# Editing a minibinder against a PilZ domain-containing protein

Target, a PilZ domain-containing protein: MKAGMSDHNKRDALRIPVKCKVKIRPLDYGPAYYGNCTDLSVSGLTVETNYVPRLDEKFDLFVMPPLDGAGPREPLAVRVKVVRCHQIEQGAIYELGLSILKVIR

Starting binder, 74 residues: EIEFIIRLRRIRRELEKEMAAEREFIRRLRERRRRARRRGEREEEAEAEEEIEEAERYLRRLKFIYSLVNMILQ

In silico complex, binder last:
């Protein structure tokens, strides 16, 4: 039976609004870009940024720890693919929908 | 802000339950793979292996979210 598969479908609806600073590292050795993660789920993240990627572009995304936290902390890292991109303000702020391809250590 | 923290703590508990359930699911799949291997059932073994790989990917994603929630709650 596929009870676990049914539970997996239900779990894909989990969405967590957050406010986390992120660093974008393009895979082509270009400069880093910065932004904010506003939503996350098991399958993806939403990021606001001035970086304008191509659709289907892959890059590394680092979710930064809060500056005022205690102790040493490493950023969390994932490799992602751009699945949507649209402008949310005149002047160059874009909302990126990113699917998670791989969790990086 | 207190409401946000309470919500994140609730989500963390749900993630803990989900991760435990996924670990148990993987344990059962590994048992199916072992049984198929002992019986020489190559198709059943391959099916279990594919399911294990998918479940392990899902568990890694859950762990990432759990780490991020913990990072925020610190």
């Amino acid at each position: 039976m596929k009870a676990g598969m049914s539970d997996h479908n239900k779990r894909d609806a989990l969405r967590i609004p957050v406010k986390c600073k992120v660093k974008i590292r393009p895979l082509d050795y270009g400069p880093a870009y910065y932004g904010n993660c506003t939503d996350l789920s098991v399958s993806g993240l939403t990021v606001e940024t001035n970086y304008v990627p191509r659709l289907d572009e892959k890059f590394d995304l680092f979710v930064m720890p809060p500056l005022d936290g205690a102790g040493p902390r490493e950023p969390l890292a994932v490799r992602v693919k751009v699945v949507r991109c649209h402008q949310i303000e005149q002047g160059a702020i874009y909302e990126l929908g990113l699917s998670i391809l791989k969790v990086i250590r | 802000e207190i409401e946000f923290i309470i919500r994140l703590r609730r989500i963390r508990r749900e993630l803990e339950k989900e991760m435990a359930a996924e670990r148990e699911f993987i344990r059962r799949l590994r048992e199916r793979r072992r049984r198929a291997r002992r019986r020489g059932e190559r198709e059943e073994e391959a099916e279990a292996e594919e399911e294990i790989e998918e479940a392990e990917r899902y568990l890694r994603r859950l762990k990432f979210i759990y780490s991020l929630v913990n990072m925020i709650l610190q």

The binder met the site with two helices. On helix 2, F64, I65, L68, M71 and I72 covered a largely hydrophobic patch that included target L40, V42, V63 and L76. On helix 1, I11, E22 and F25 reached the target's N-terminal loop region.

All structures and binding effects here were computed, and no binder was made or assayed. Each mutant was built from and compared with the reference, the best design so far, and its edits were kept only where stated.

## 1. R61->H and F64->L

Together, R61->H and F64->L on helix 2 were computed to be unfavorable. R61 had touched target V42 and hydrogen-bonded to the I100 backbone, while F64 had rested on target L76, V78 and V103. The mutant could not be placed reliably, and neither edit could be blamed alone.

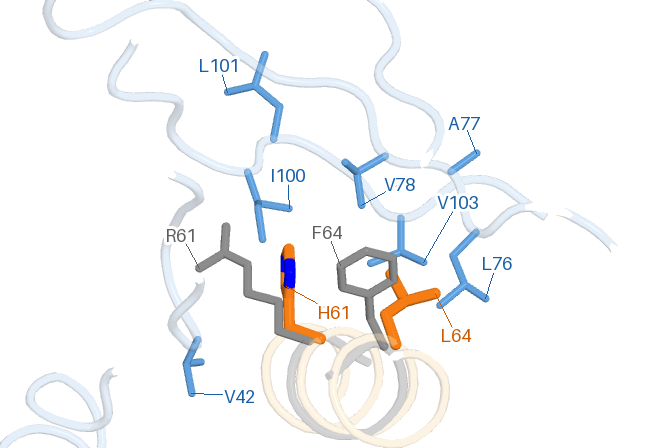
F64->L and R61->H laid onto the reference pose near target V42, L76 and I100, with old side chains gray, new ones orange and target residues blue. Dashes in these pictures mark polar contacts in a single prediction; a bond that most other predictions lack is treated as absent in the text.

## 2. F4->Y, R60->D and M71->W

With F4->Y, R60->D and M71->W, the modelled interaction got much stronger, and this mutant became the reference. On helix 1, F4 had only grazed target P17, whereas Y4 packed against it and hydrogen-bonded to its backbone. On helix 2, D60 sat more firmly against target V103. W71 gave up target V63 but added P66 and P75, its broad ring plausibly suiting those prolines. The three contributions were not separated here.

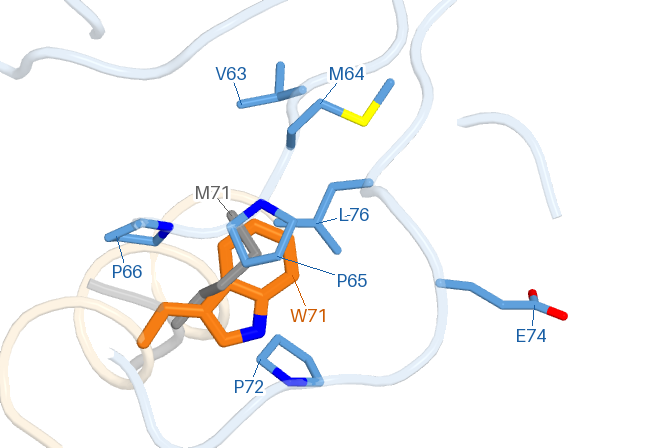
M71->W beside target M64, P65, P66 and L76.

## 3. R61->N

R61->N was predicted to be harmless but brought no gain. Asparagine lost target I100 yet kept both the packing and the backbone hydrogen bond at target V42, suggesting that arginine's length and charge were dispensable.

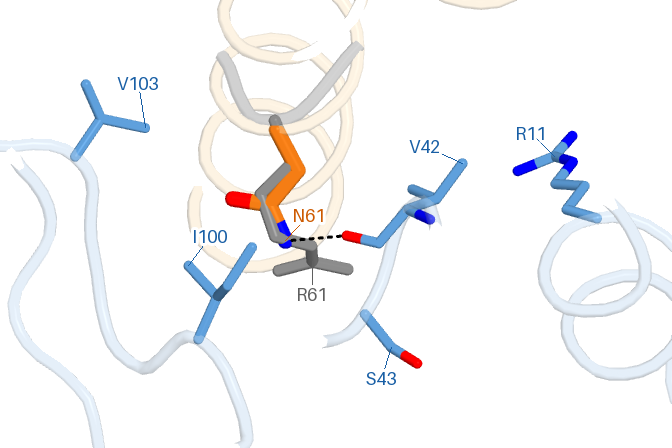
R61->N near target V42 and I100.

## 4. R30->K

The calculation was indifferent to R30->K. This helix 1 position stayed positively charged, and neither side chain made lasting contact with the target.

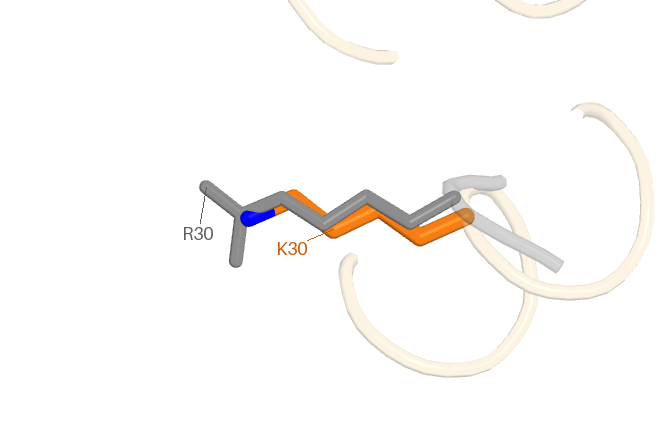
R30->K, with no target residue near enough to draw.

## 5. I65->T

I65->T left predicted binding about the same. In helix 2, isoleucine had spanned target L40, S41 and V42, while the smaller threonine reached only V42. New contacts from F64 to target I100 and from L68 to target L76 may have compensated.

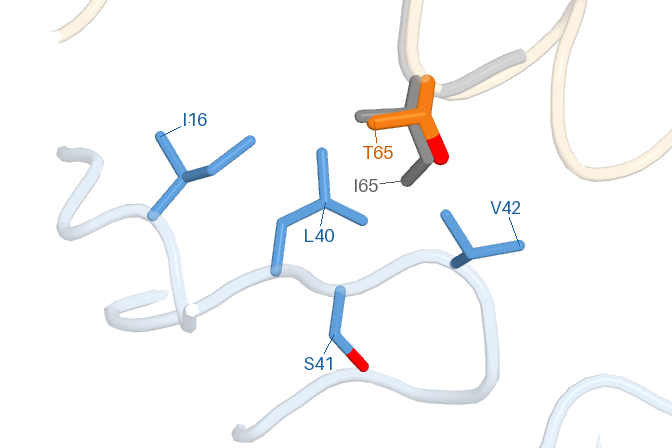
I65->T facing target L40, S41 and V42.

## 6. R7->L and F64->M

The pair R7->L and F64->M was strongly disfavored by the calculation, and no dependable pose emerged. R7 had merely brushed target P17, whereas F64 had lain on the target's strand residues L76 and V78. Losing the aromatic ring seemed the likelier cause, though it was not isolated.

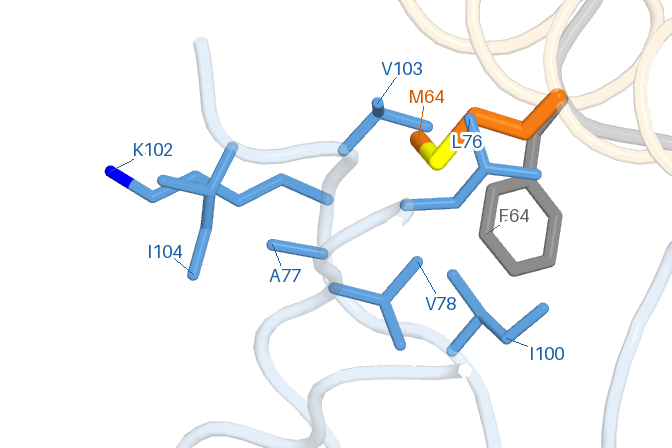
F64->M laid onto the reference pose near target L76, V78 and I100.

## 7. L15->F and E22->D

L15->F with E22->D, both on helix 1, was computed to be neutral. F15 kept target L14 and reached V42, but binder R61 stopped packing there, so one contact may simply have replaced another. D22 lost only a glancing touch on target S6.

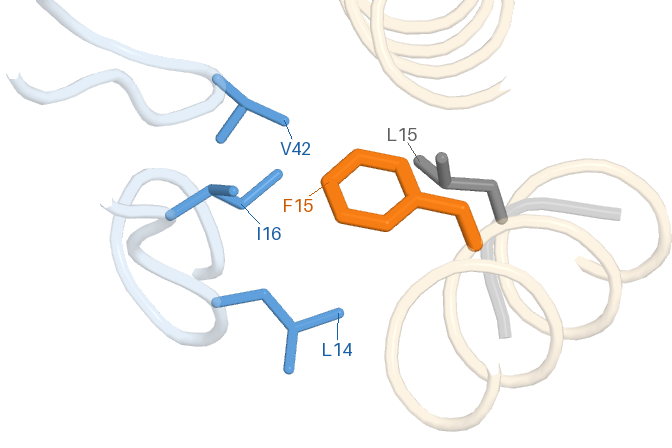
L15->F near target L14, I16 and V42.

## 8. I65->R

The I65->R mutant was predicted to bind far worse. It had no reliable placement, probably because a long, charged side chain could not fit where isoleucine had lain against target L40, S41 and V42. Threonine, polar but small, had been tolerated.

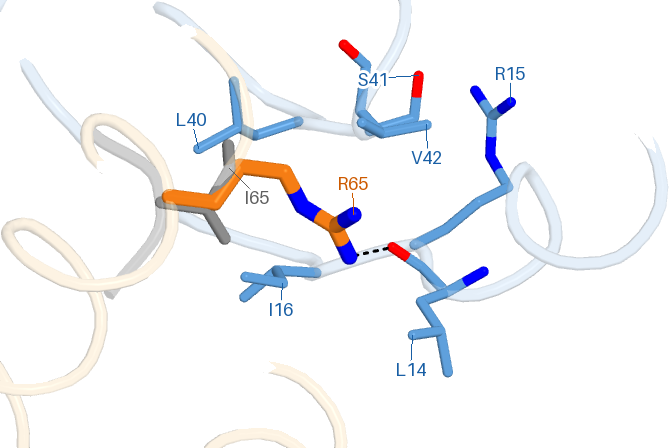
I65->R beside target L40, S41 and V42.

## 9. W71->Y

W71->Y weakened the modelled interaction. Tyrosine kept target P65 and L76 and hydrogen-bonded to the E74 backbone, but lost target M64, P66 and P75. The wider coverage of this loop by tryptophan apparently mattered more than the added bond.

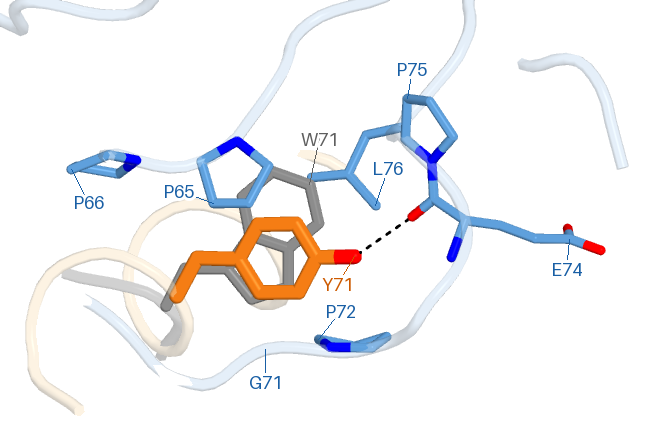
W71->Y among target P65, P66, E74 and L76.

## 10. E14->M

E14->M made no appreciable difference to computed binding. Methionine leaned on target L14 as glutamate had, while its helix 1 neighbor L15 lost that contact. Extra hydrophobicity seemed to offer nothing here.

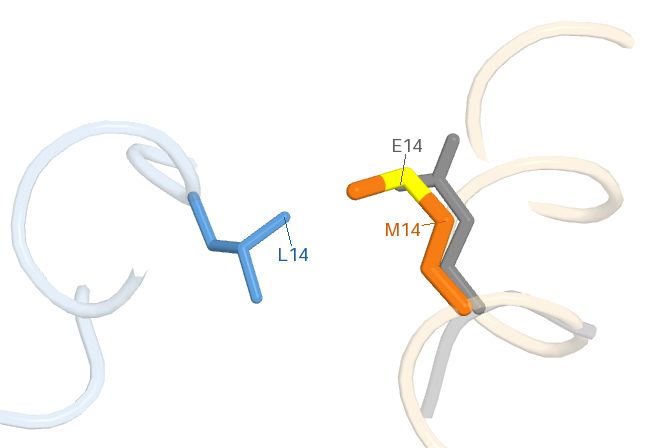
E14->M next to target L14.

## 11. F64->Q and Q74->H

Combining F64->Q with Q74->H was predicted to be very harmful, leaving no trustworthy pose. A polar amide probably suited target L76 and V78 poorly compared with phenylalanine. However, the binder's terminal Q74 had hydrogen-bonded to the backbone of target A70, so either edit could have contributed.

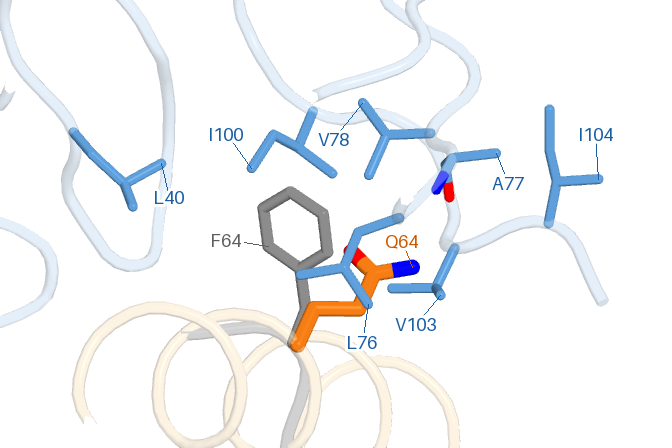
F64->Q laid onto the reference pose near target L76, V78 and I100.

## 12. E22->V and R61->E

E22->V plus R61->E was computed to be highly unfavorable, and the binder's position became uncertain. E22 had scarcely reached target S6, while R61 had engaged target V42 and I100. Since neutral asparagine had been tolerated at 61, a negative charge there was a plausible but unproven cause.

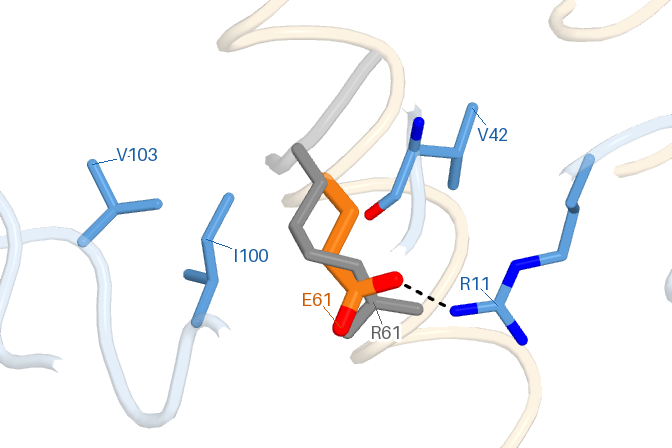
R61->E near target R11, V42 and I100.

## 13. L8->F, E22->Y and F25->W

The calculation disfavored the helix 1 edits L8->F, E22->Y and F25->W. F8 settled on target I16 and Y22 on target M5, while W25 found no stable partner. Meanwhile, binder Y4 lost both its packing and its hydrogen bond at target P17. The bulkier rings may have shifted the helix off that anchor.

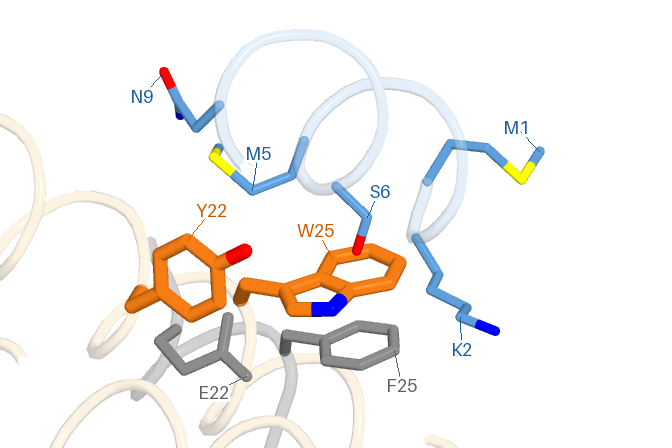
E22->Y and F25->W near target K2, M5 and S6.

## 14. E14->A

After E14->A, the modelled interaction was essentially unchanged. Alanine only skimmed target L14, which suggested that glutamate's fuller contact had contributed little.

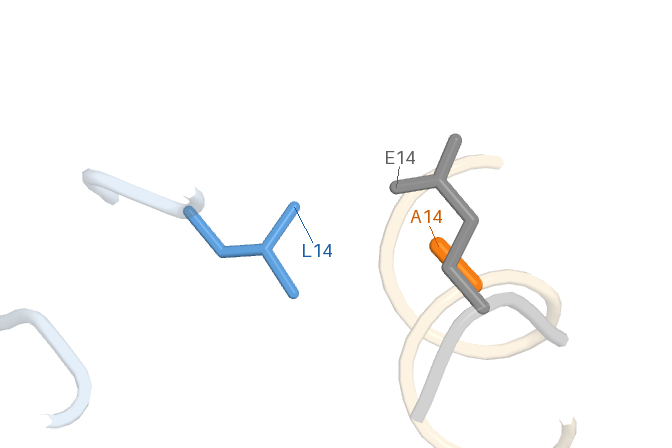
E14->A next to target L14.

## 15. I11->Q and R61->N

I11->Q with R61->N was predicted to be helpful, and both edits entered the reference. Q11 kept isoleucine's contact with target I16, added target L14 and hydrogen-bonded to the R15 backbone. N61 preserved arginine's contacts with target V42 and I100. Because R61->N alone had been neutral, the gain probably came from glutamine, whose amide can pair with exposed loop backbone. Elsewhere, binder E22 gained a hydrogen bond to target H8.

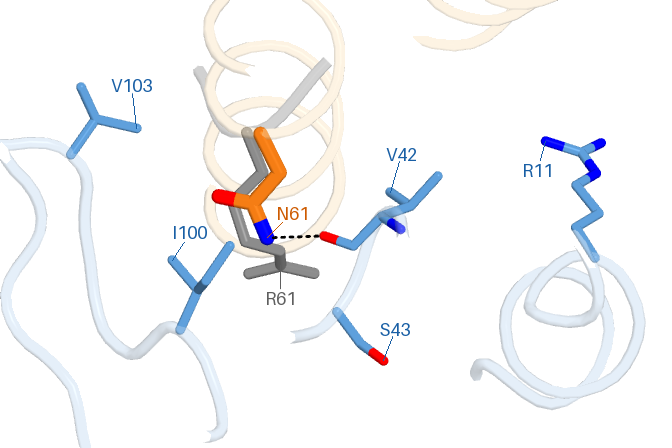
R61->N beside target V42, S43 and I100.

## 16. F25->Y

F25->Y was neither favored nor disfavored by the calculation. Both rings rested on target H8, and the added hydroxyl made no new bond to the target.

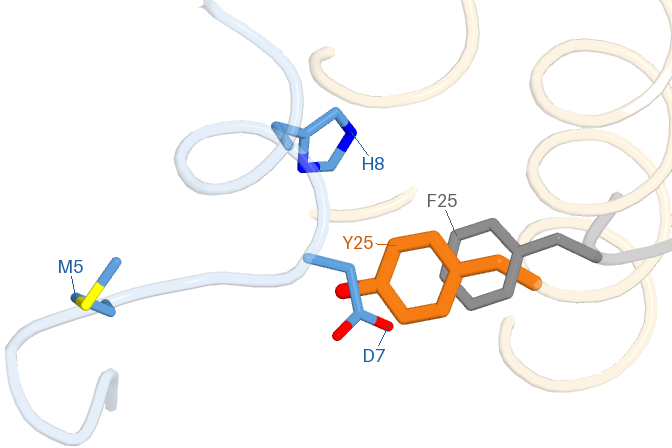
F25->Y near target M5 and H8.

## 17. I65->V

The I65->V mutant was predicted to bind better and became the reference. Isoleucine had been touching target S41 and V42, whereas valine touched L40 and V42. A compact, nonpolar side chain may have seated best here, consistent with no gain from the similarly sized but polar threonine and a large loss from arginine.

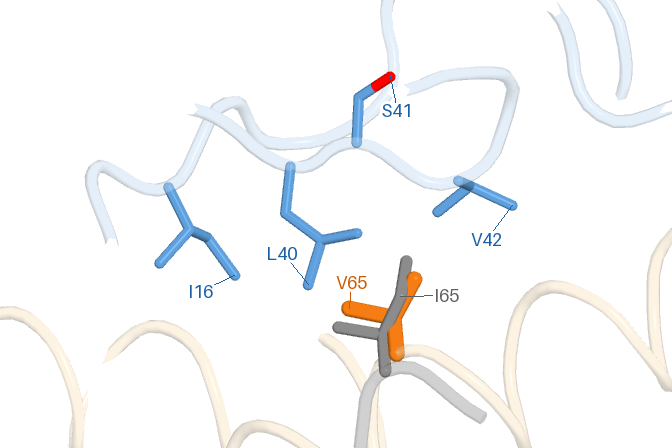
I65->V facing target L40, S41 and V42.

## 18. Y4->F

The reversal Y4->F made the modelled interaction much weaker. Without the hydroxyl, the hydrogen bond to the backbone of target P17 vanished and the ring hardly met the proline. This isolated the hydroxyl's value and suggested that Y4 had supplied part of the gain in mutant 2.

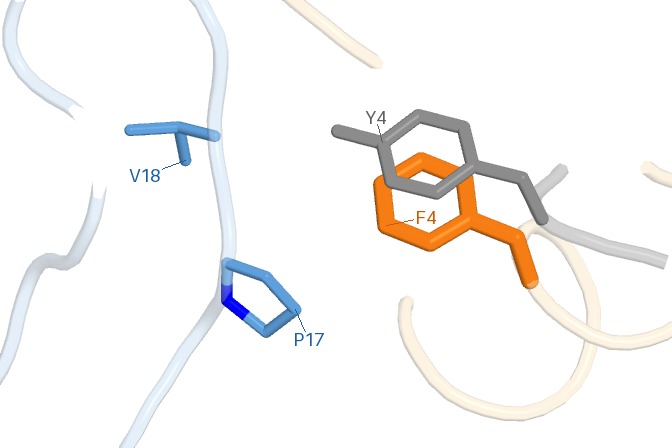
Y4->F beside target P17 and V18.

## 19. L68->I

L68->I was computed to be favorable and was carried into the reference. Isoleucine kept target L40, V63 and L76 but lost C20, and binder S67 came away from target L76. These contacts did not explain the improvement.

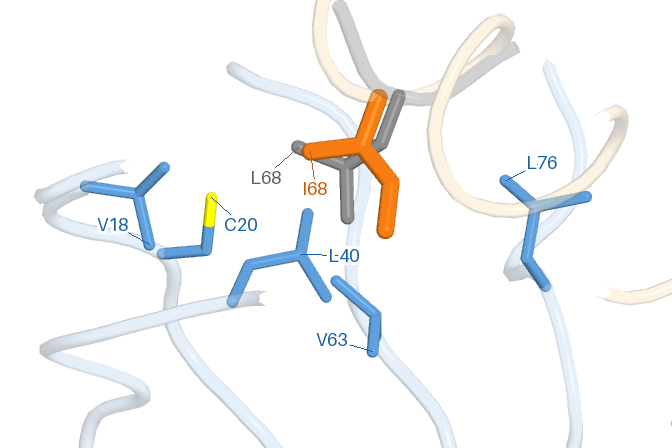
L68->I among target C20, L40, V63 and L76.

## The final design and what the target wants

Mutant 19 was the best overall and was predicted to bind far better than the start. It carried F4->Y, I11->Q, R60->D, R61->N, I65->V, L68->I and M71->W.

Final sequence: EIEYIIRLRRQRRELEKEMAAEREFIRRLRERRRRARRRGEREEEAEAEEEIEEAERYLDNLKFVYSIVNWILQ

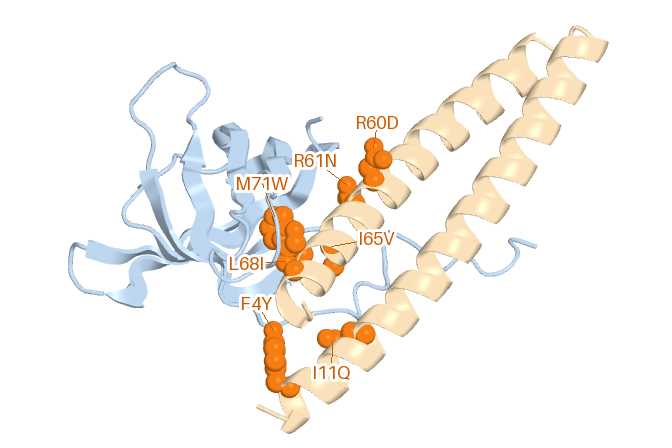
The whole final complex, with the target pale blue, the binder pale orange and side chains that differ from the start as orange spheres.

On helix 2, the predictions favored a hydrophobic face with carefully sized side chains: compact V65 against target L40, branched I68 against target L40, V63 and L76, and broad W71 across the target's proline-rich loop. An aromatic F64 also appeared important, although every replacement came with a second edit. At 61, asparagine or arginine supplied a hydrogen bond to the backbone of target V42.

On helix 1, they favored side chains that both packed and bonded to the target's loop backbone, with Y4 bonding to target P17 and Q11 to target R15. Binder positions 14, 15, 25 and 30 accepted substitutions without gain.

The predictions argued against removing the Y4 hydroxyl, shrinking W71 or placing arginine at 65. Less certainly, since the edits came in groups, they also disfavored glutamate at 61 and several bulkier rings along helix 1.